Side-chain replacements in a minibinder for a Thalassospira 4'-phosphopantetheinyl transferase domain

The starting design is a 64-residue minibinder directed at a 4'-phosphopantetheinyl transferase domain-containing protein from Thalassospira. All structures and binding effects described here are computed rather than measured.

Target: MLRNLALKHLGPSQAFEVSKEPSGRPVVRLSDKALMASISHSRDLVCVALGCDEQIAVGIDVEFHEPDRNIEGMIRSLGWADVGLSAGAFYNEWCLYEARFKATGITARNEQPEMCVCALAVPAQYSGMLVWASEPSDSSNR

Starting design: EEDFPVFVFLFQEEIDDDGEEIYKPWIQRLNRESNHPKLEEITNEEELSDLSEEIIEPFLKLLN

Computed backbone of the complex, before any changes:
């Protein structure tokens, strides 16, 4: 029972369709469910996150560590210098920022809700982050 | 036994000797049995084959 939903819905080819919401976010239809998905691509690496039910919001991002990227300039333009973000930590924070935006649609970093975070197991020249949240039923919301 | 709230599919493009693009999947599922979620690699070969063949093509089309 625990993983039956995800494996069952991912297994049958007929039940699996991919489309986009008007926002551009991927949606996966499995049987009569519309599951949230997130996709990211950098260089030769593609990653996809798929929520196991309709209540799971997901976001995922991977970034190749481009040798010529102006990291310090990006930190300054994003307004992250105020929080003391080092160039060495940049890619993890950037992947997290992008993943959280993909999951919520919220661009303001300080307005993001609490979400679960996990680093991706990616090759050494990449950084990657997964975020997710189980949205409450409407009766438990304020 | 375990809730799997999210599945993650990692595909890395490789080019074979014929110049064909191929994708080598790492399929992982999120395990939150504890308060410390982590990605666990799916190692069952039948399960991996079913997931990778049915998932890869539709998502790759979204990249273009």
């Amino acid at each position: 029972m625990l993983r039956n939903l995800a494996l069952k819905h991912l297994g049958p080819s007929q039940a699996f369709e991919v489309s986009k919401e008007p926002s551009g976010r991927p949606v996966v239809r499995l049987s009569d469910k519309a599951l949230m998905a997130s996709i990211s691509h950098s260089r030769d690496l593609v990653c996809v996150a798929l929520g196991c039910d309709e209540q799971i919001a997901v976001g995922i991002d991977v970034e190749f560590h481009e040798p010529d990227r102006n990291i310090e300039g990006m930190i300054r333009s994003l307004g992250w210098a105020d929080v003391g973000l080092s160039a060495g930590a940049f890619y993890n924070e950037w992947c997290l920022y992008e993943a959280r935006f993909k999951a919520t649609g919220i661009t303001a970093r300080n307005e993001q809700p609490e979400m679960c975070v996990c680093a991706l197991a990616v090759p050494a020249q990449y950084s990657g982050m997964l975020v997710w949240a189980s949205e409450p039923s409407d009766s438990s919301n304020r | 036994e375990e809730d799997f709230p999210v599945f993650v599919f990692l595909f890395q493009e490789e080019i074979d000797d014929d110049g064909e693009e191929i994708y080598k999947p790492w399929i992982q599922r999120l395990n939150r049995e504890s308060n410390h979620p982590k990605l666990e690699e799916i190692t069952n070969e039948e399960e991996l084959s079913d997931l990778s063949e049915e998932i890869i093509e539709p998502f790759l089309k979204l990249l273009n």

The binder's first strand, P5 to E13, pairs through backbone hydrogen bonds with target D44 to C52. Its second and third strands reach target C118, L120, P123 and W132, while its helix lays F59, L62 and L63 against a largely hydrophobic surface around target V18 and I39. Each variant is compared with the parent sequence, the best design so far. Replacements are always in the binder.

1. D3L/F9V/Q12R/R29D. F9 packs against target V48 and L50, Q12 meets target D44, and the other two make no steady contact. Predicted binding holds steady, and the parent stays. R12 forms a salt bridge with target D44, while V9 keeps its backbone bond but loses the ring's packing. Gain and loss may cancel.

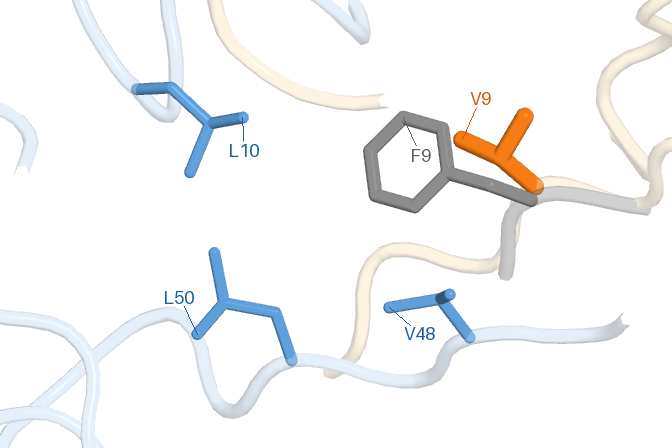
F9V beside target L10, V48 and L50, with the old side chain gray, the new one orange and target residues blue. Here and below, any dashes link polar atoms that lie close in one sampled model; the text follows the consensus of the predictions, so the two can differ.

2. V6R/R29G/E54V. V6 nestles among target V58, L130 and W132, E54 grazes target F16, and R29 is free. The modelled hold loosens, and no reliable pose emerges. A charge in valine's hydrophobic niche is a plausible cause, though glycine could also destabilize the second strand.

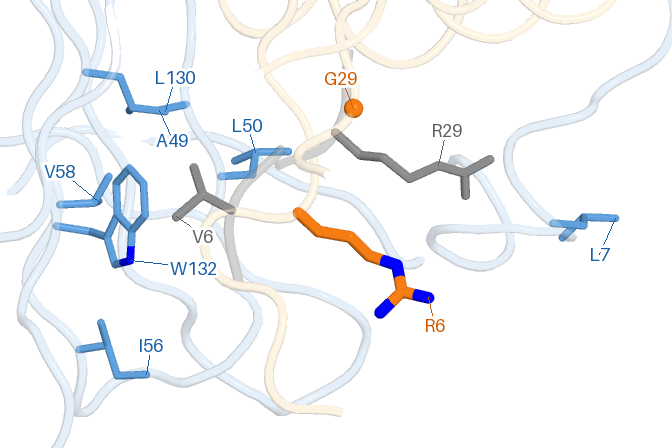
V6R and R29G, with target V58, L130 and W132.

3. P5V/V6L/E54N. P5 pairs with the backbone of target C52, next to the niche holding V6, and E54 lies at the margin. These replacements decrease predicted affinity and leave the pose uncertain. Leucine may fit the niche poorly, but its effect is not isolated.

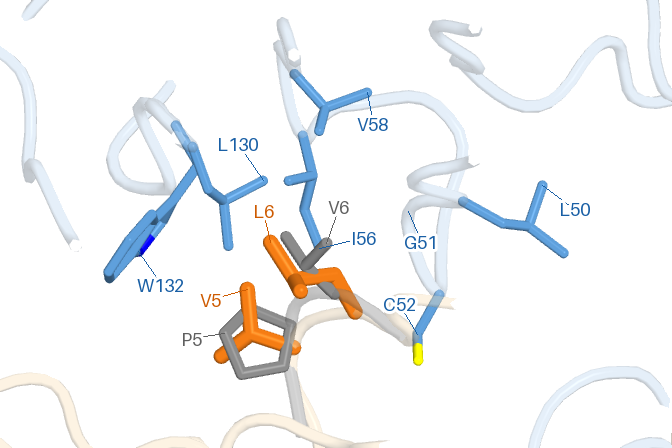
P5V and V6L near target C52, V58 and W132.

4. Q12L/L39F/E54D. Q12 touches target D44, L39 rests on target C118 and L120, and E54 brushes target F16. Computed binding is about level, so the parent stays. L12 turns to target L45 and F39 also reaches target L130, without evident benefit.

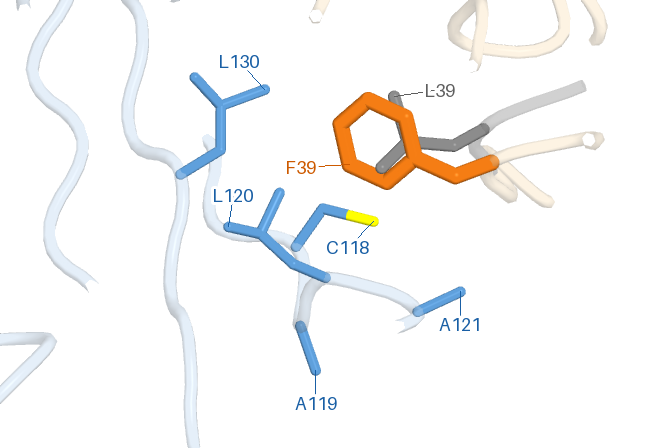
L39F beside target C118, L120 and L130.

5. F4W/V8I/E13H/R29W. V8 contacts target I60 and L130, E13 meets target D44, F4 skims target C52, and R29 is free. The predicted hold is essentially unchanged, and the parent stays. The tryptophans find target L2, L5 and H9, and I8 trades target I60 for L120. Binder W26 and P37 lose their packing, perhaps offsetting the additions.

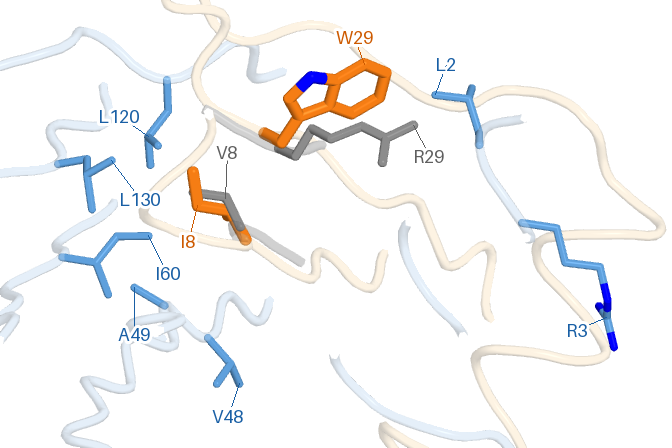
V8I and R29W, with target L2, I60, L120 and L130.

6. E1K/L10F/L62I. E1 is free, L10 touches target C47, and L62 lies on target V18, K20 and P26. Expected affinity stays about the same, as does the parent. F10 adds target L45, L120 and V122, and I62 adds target I39 and a backbone bond to target K20. The contacts do not explain why nothing is gained.

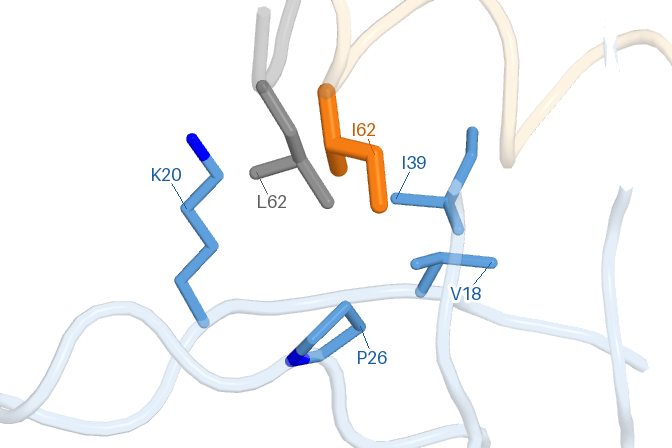
L62I among target V18, K20, P26 and I39.

7. E1W/V6L/E13H/Q28I. V6 fills its niche, E13 pairs with target D44, Q28 grazes target A121, and E1 is free. Predicted binding holds steady, though with a doubtful pose, and the parent stays. Every variant so far that alters V6 lacks a dependable pose, which suggests that valine helps seat the strand.

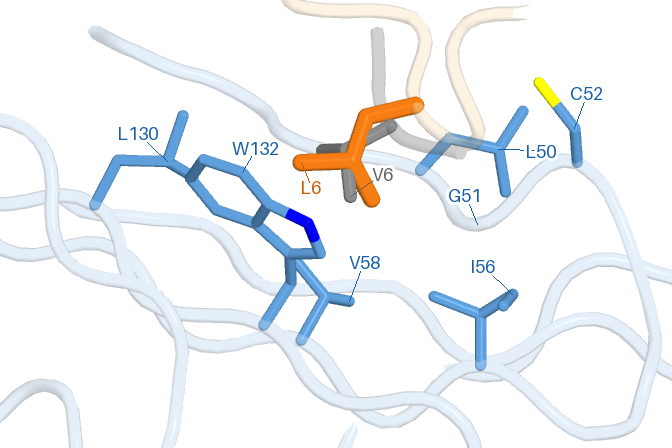
V6L near target V58, L130 and W132.

8. L10V/E13L/L30F/L51F. L10, E13 and L30 touch target C47, D44 and W132 respectively, while L51 has no steady partner. The modelled hold tightens, and this variant becomes the parent. In a shifted pose, V10 adds target L45, F30 covers target C118, L120 and L130, and F51 meets target L2 and L5. Broader hydrophobic burial probably helps, though no single replacement can be credited.

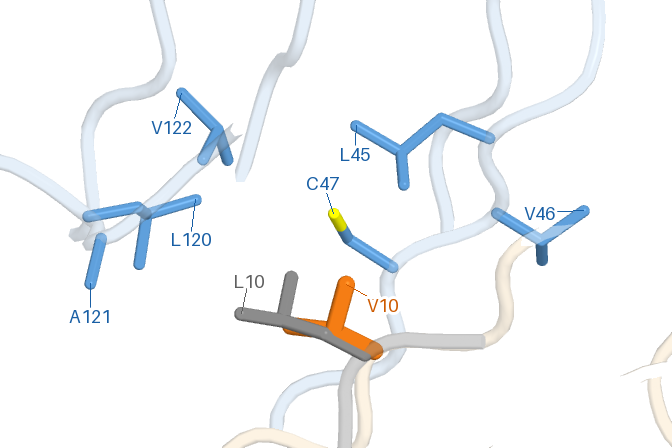
L10V beside target L45 and C47.

9. V8Y/R29L/E40R. V8 now sits among target A49, I60, L120 and L130, E40 hydrogen-bonds to target H9, and R29 is free. The replacements decrease predicted affinity, and the pose cannot be placed with confidence. Tyrosine may crowd the pocket, or the charge reversal at position 40 may be responsible.

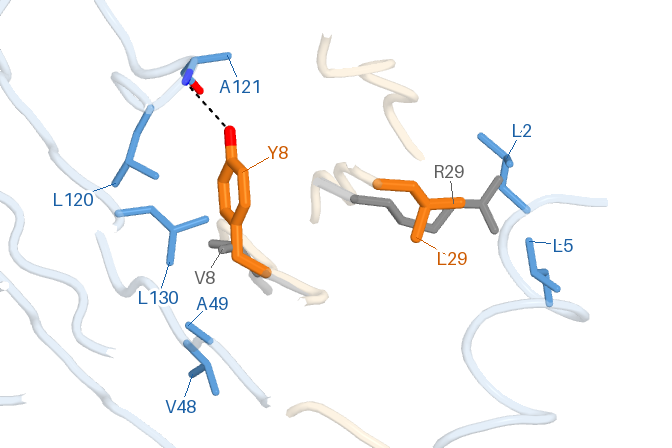
V8Y and R29L, with target L2, A49, L120 and L130.

10. F7L/Q12K/L13K. F7 packs against target H9 and L10, Q12 against target L45, and L13 against target D44. Computed binding improves, giving a new parent. The pose shifts, and L7 keeps its backbone bond to target L50 while giving up the ring's contacts. The lysines retain their predecessors' partners. Positive charge near target D44 may help, although no salt bridge appears.

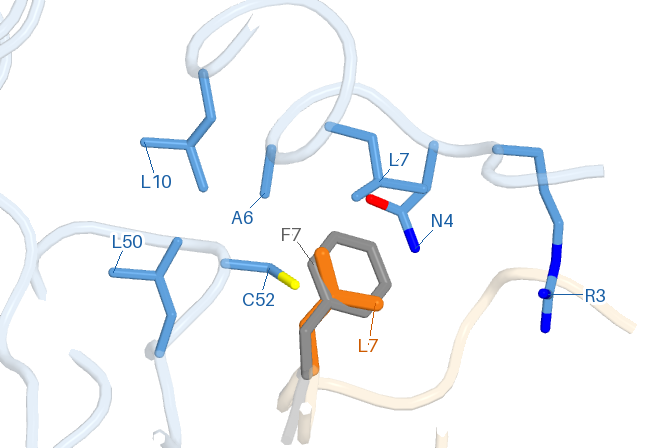
F7L near target A6, L10 and L50.

11. E2T/L7I/L63M. E2 is free, L7 pairs with target L50, and L63 touches target I39, H41 and V46. The predicted hold barely changes, and the parent stays. I7 adds target L5 and C52, and M63 keeps leucine's partners, so both sites seem to accept these conservative exchanges.

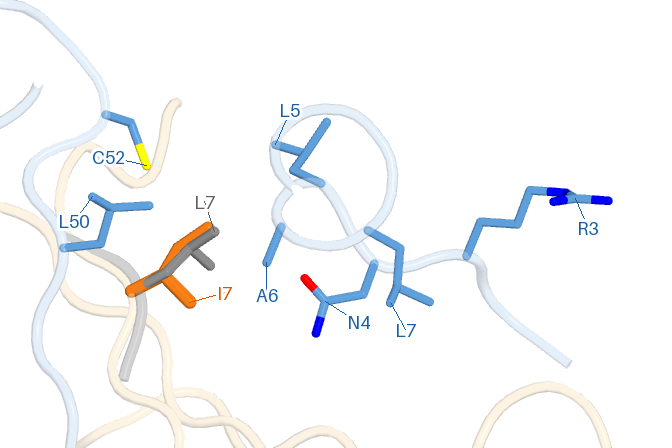
L7I beside target L5, L50 and C52.

12. P5D/E47D/D50E/E54R. P5 contacts target C52 and W132, E47 grazes target L2, D50 rests on target P12, and E54 has no steady contact. These replacements greatly increase predicted affinity, and the variant becomes the parent. The pose shifts again. D5 hydrogen-bonds to target W132, D47 to the backbone of target N4, and R54 to the backbone of target L10 and G11, while E50 makes only glancing contact. Arginine suits exposed carbonyls, and the new bonds probably anchor strand and helix together.

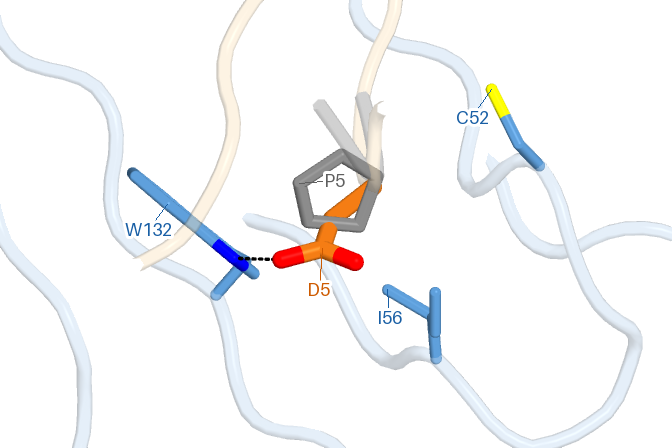
P5D beside target C52, I56 and W132.

13. F30E/E40D/I42M/E53P. F30 covers target C118, L120, L130 and W132, E40 now hydrogen-bonds to target N4, I42 skims that residue, and E53 is free. Predicted binding deteriorates sharply, and the pose moves. E30 loses target L120 and brings charge onto a hydrophobic patch, while the shorter D40 loses its bond. Proline may also distort the helix.

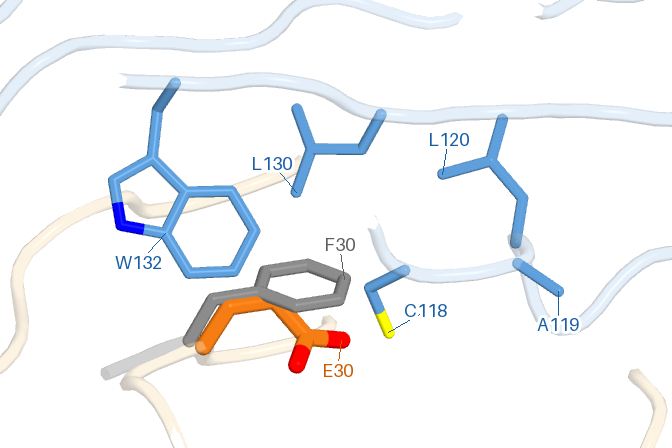
F30E against target C118, L120, L130 and W132.

14. E40Q/N44I/E50Y/I55M. E40 bonds to target N4, N44 touches target M1, E50 grazes target G11 and its neighbours, and I55 rests on target F16. The modelled hold loosens greatly. Y50 gains a bond to target G11 and M55 keeps its partner, but Q40 and I44 disengage. Losing contact with the target's N-terminus probably outweighs the gain.

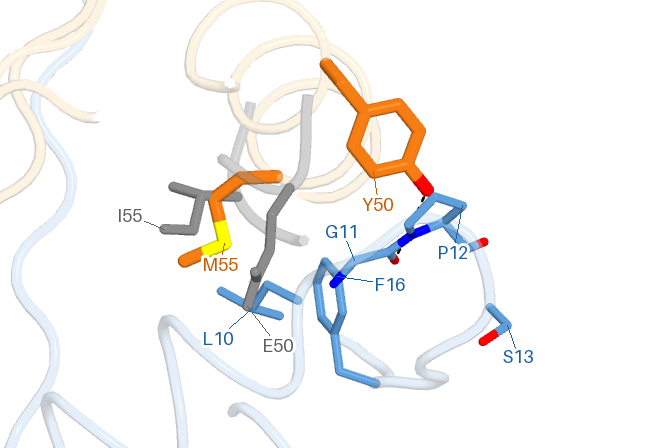
E50Y and I55M near target G11, P12 and F16, with the old binder laid onto the new pose.

15. R29A/K38T/D47S/L63I. D47 engages target N4 and L7, L63 meets target I39, H41 and V46, and the other two are free. The replacements decrease expected affinity. A29 and T38 reach target L2, and I63 keeps leucine's partners. However, neither S47 nor binder E40 now bonds to target N4, a likely source of the decline.

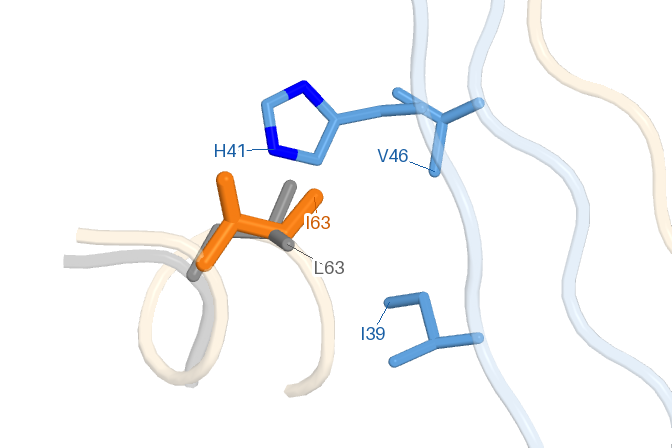
L63I beside target I39, H41 and V46.

16. V8W/K13R/N35Y/E40K. V8 occupies its pocket, K13 pairs with target D44, N35 skims target C118, and E40 bonds to target N4. Computed binding deteriorates severely. R13 adds a bond to target R43, but K40 and Y35 have no steady partner. W8 keeps valine's neighbours, yet its bulk may displace the strand, since binder D5 and F9 both lose contacts.

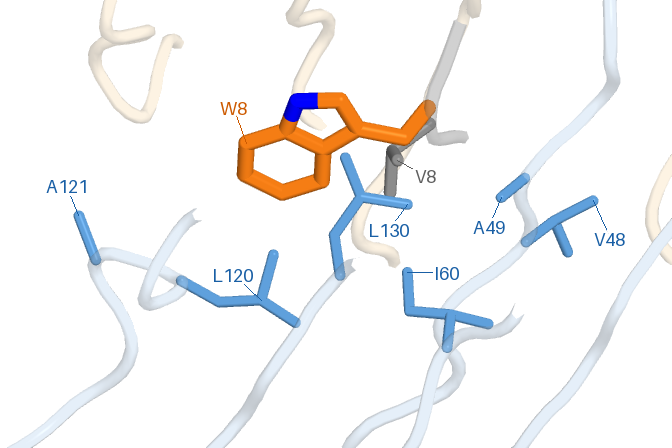
V8W among target A49, I60, L120 and L130.

17. W26Y/N31Y/E40T/E50S. W26 bonds to target A121 and packs against target P123, E40 bonds to target N4, and N31 and E50 make only light contact. The predicted hold loosens greatly. Y26 and T40 both detach, which probably accounts for the result. Every replacement of E40 accompanies weaker predicted binding, although none is tested alone.

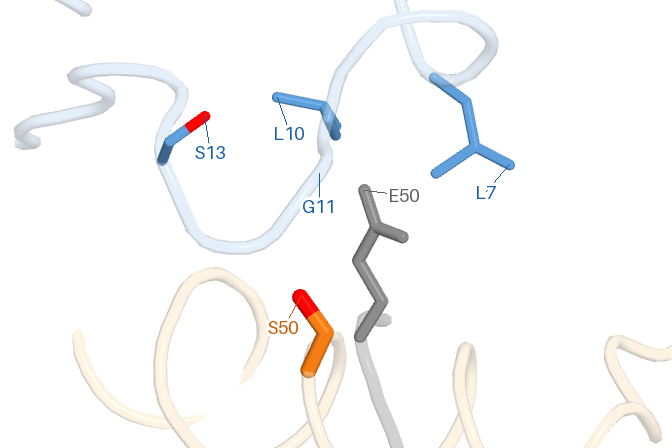
E50S near target L7, L10, G11 and S13.

18. K13L/F59M/L63I. K13 meets target D44, F59 spans target V18, V28, I39 and V48, and L63 touches target I39, H41 and V46. These replacements greatly decrease predicted affinity. L13 keeps its contacts, but M59 gains target P26 at the cost of V28 and I39, and I63 retains only target I39. The helix appears less well seated.

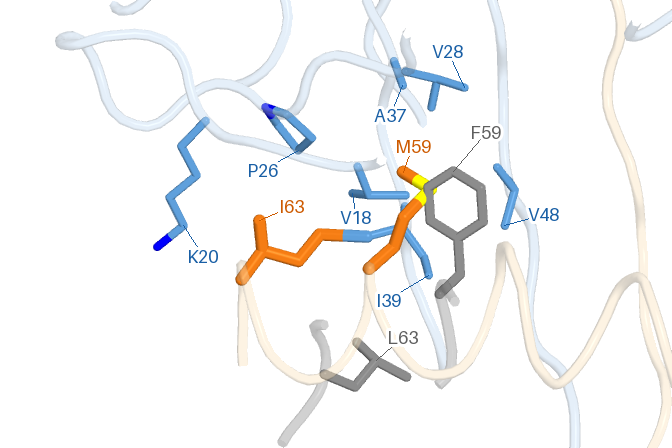
F59M and L63I, with target V18, V28, I39 and V48.

19. E1S/F11Y/H36E/F59M. F11 pairs with and packs against target V46, H36 grazes target C118, F59 fills its hydrophobic site, and E1 is free. Modelled binding deteriorates sharply. Y11 keeps its contacts, but M59 again misses target V28, and binder W26 lets go of target A121 and P123. Methionine probably fills this broad site less well than a ring.

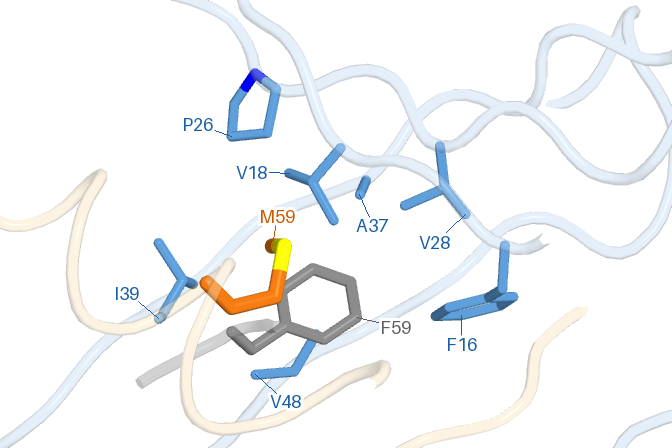
F59M among target V18, P26, V28, I39 and V48.

The best design is variant 12, which also carries the replacements of variants 8 and 10. It has a confidently modelled interface and is predicted to bind far better than the starting design.

Final design: EEDFDVLVFVFKKEIDDDGEEIYKPWIQRFNRESNHPKLEEITNEEDLSEFSERIIEPFLKLLN

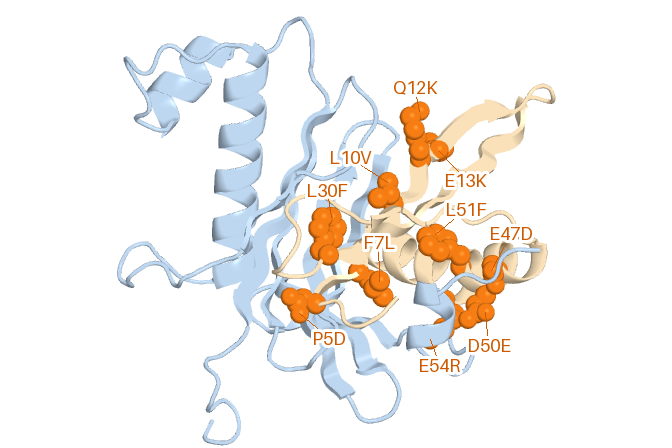
The final complex, with the target pale blue, the binder pale orange and side chains that differ from the start as orange spheres.

The predictions favor a binder whose first strand pairs with target D44 to C52, with compact valines at binder positions 6 and 8 facing the hydrophobic surface around target L130. Large rings suit other sites: binder W26 at target A121 and P123, F30 over target C118, L120 and L130, and F59 over target V18, V28 and V48. Leucine or methionine serves at binder position 63.

Around this core, the predictions favor polar anchors: binder D5 at target W132, E40 and D47 at target N4, and R54 at the backbone of target L10 and G11. They disfavor charge at binder positions 6 and 30, aromatic bulk at 8, methionine at 59, isoleucine at 63, and the loss of W26, E40 or D47. Because every variant combines several replacements, these preferences for individual positions remain inferences.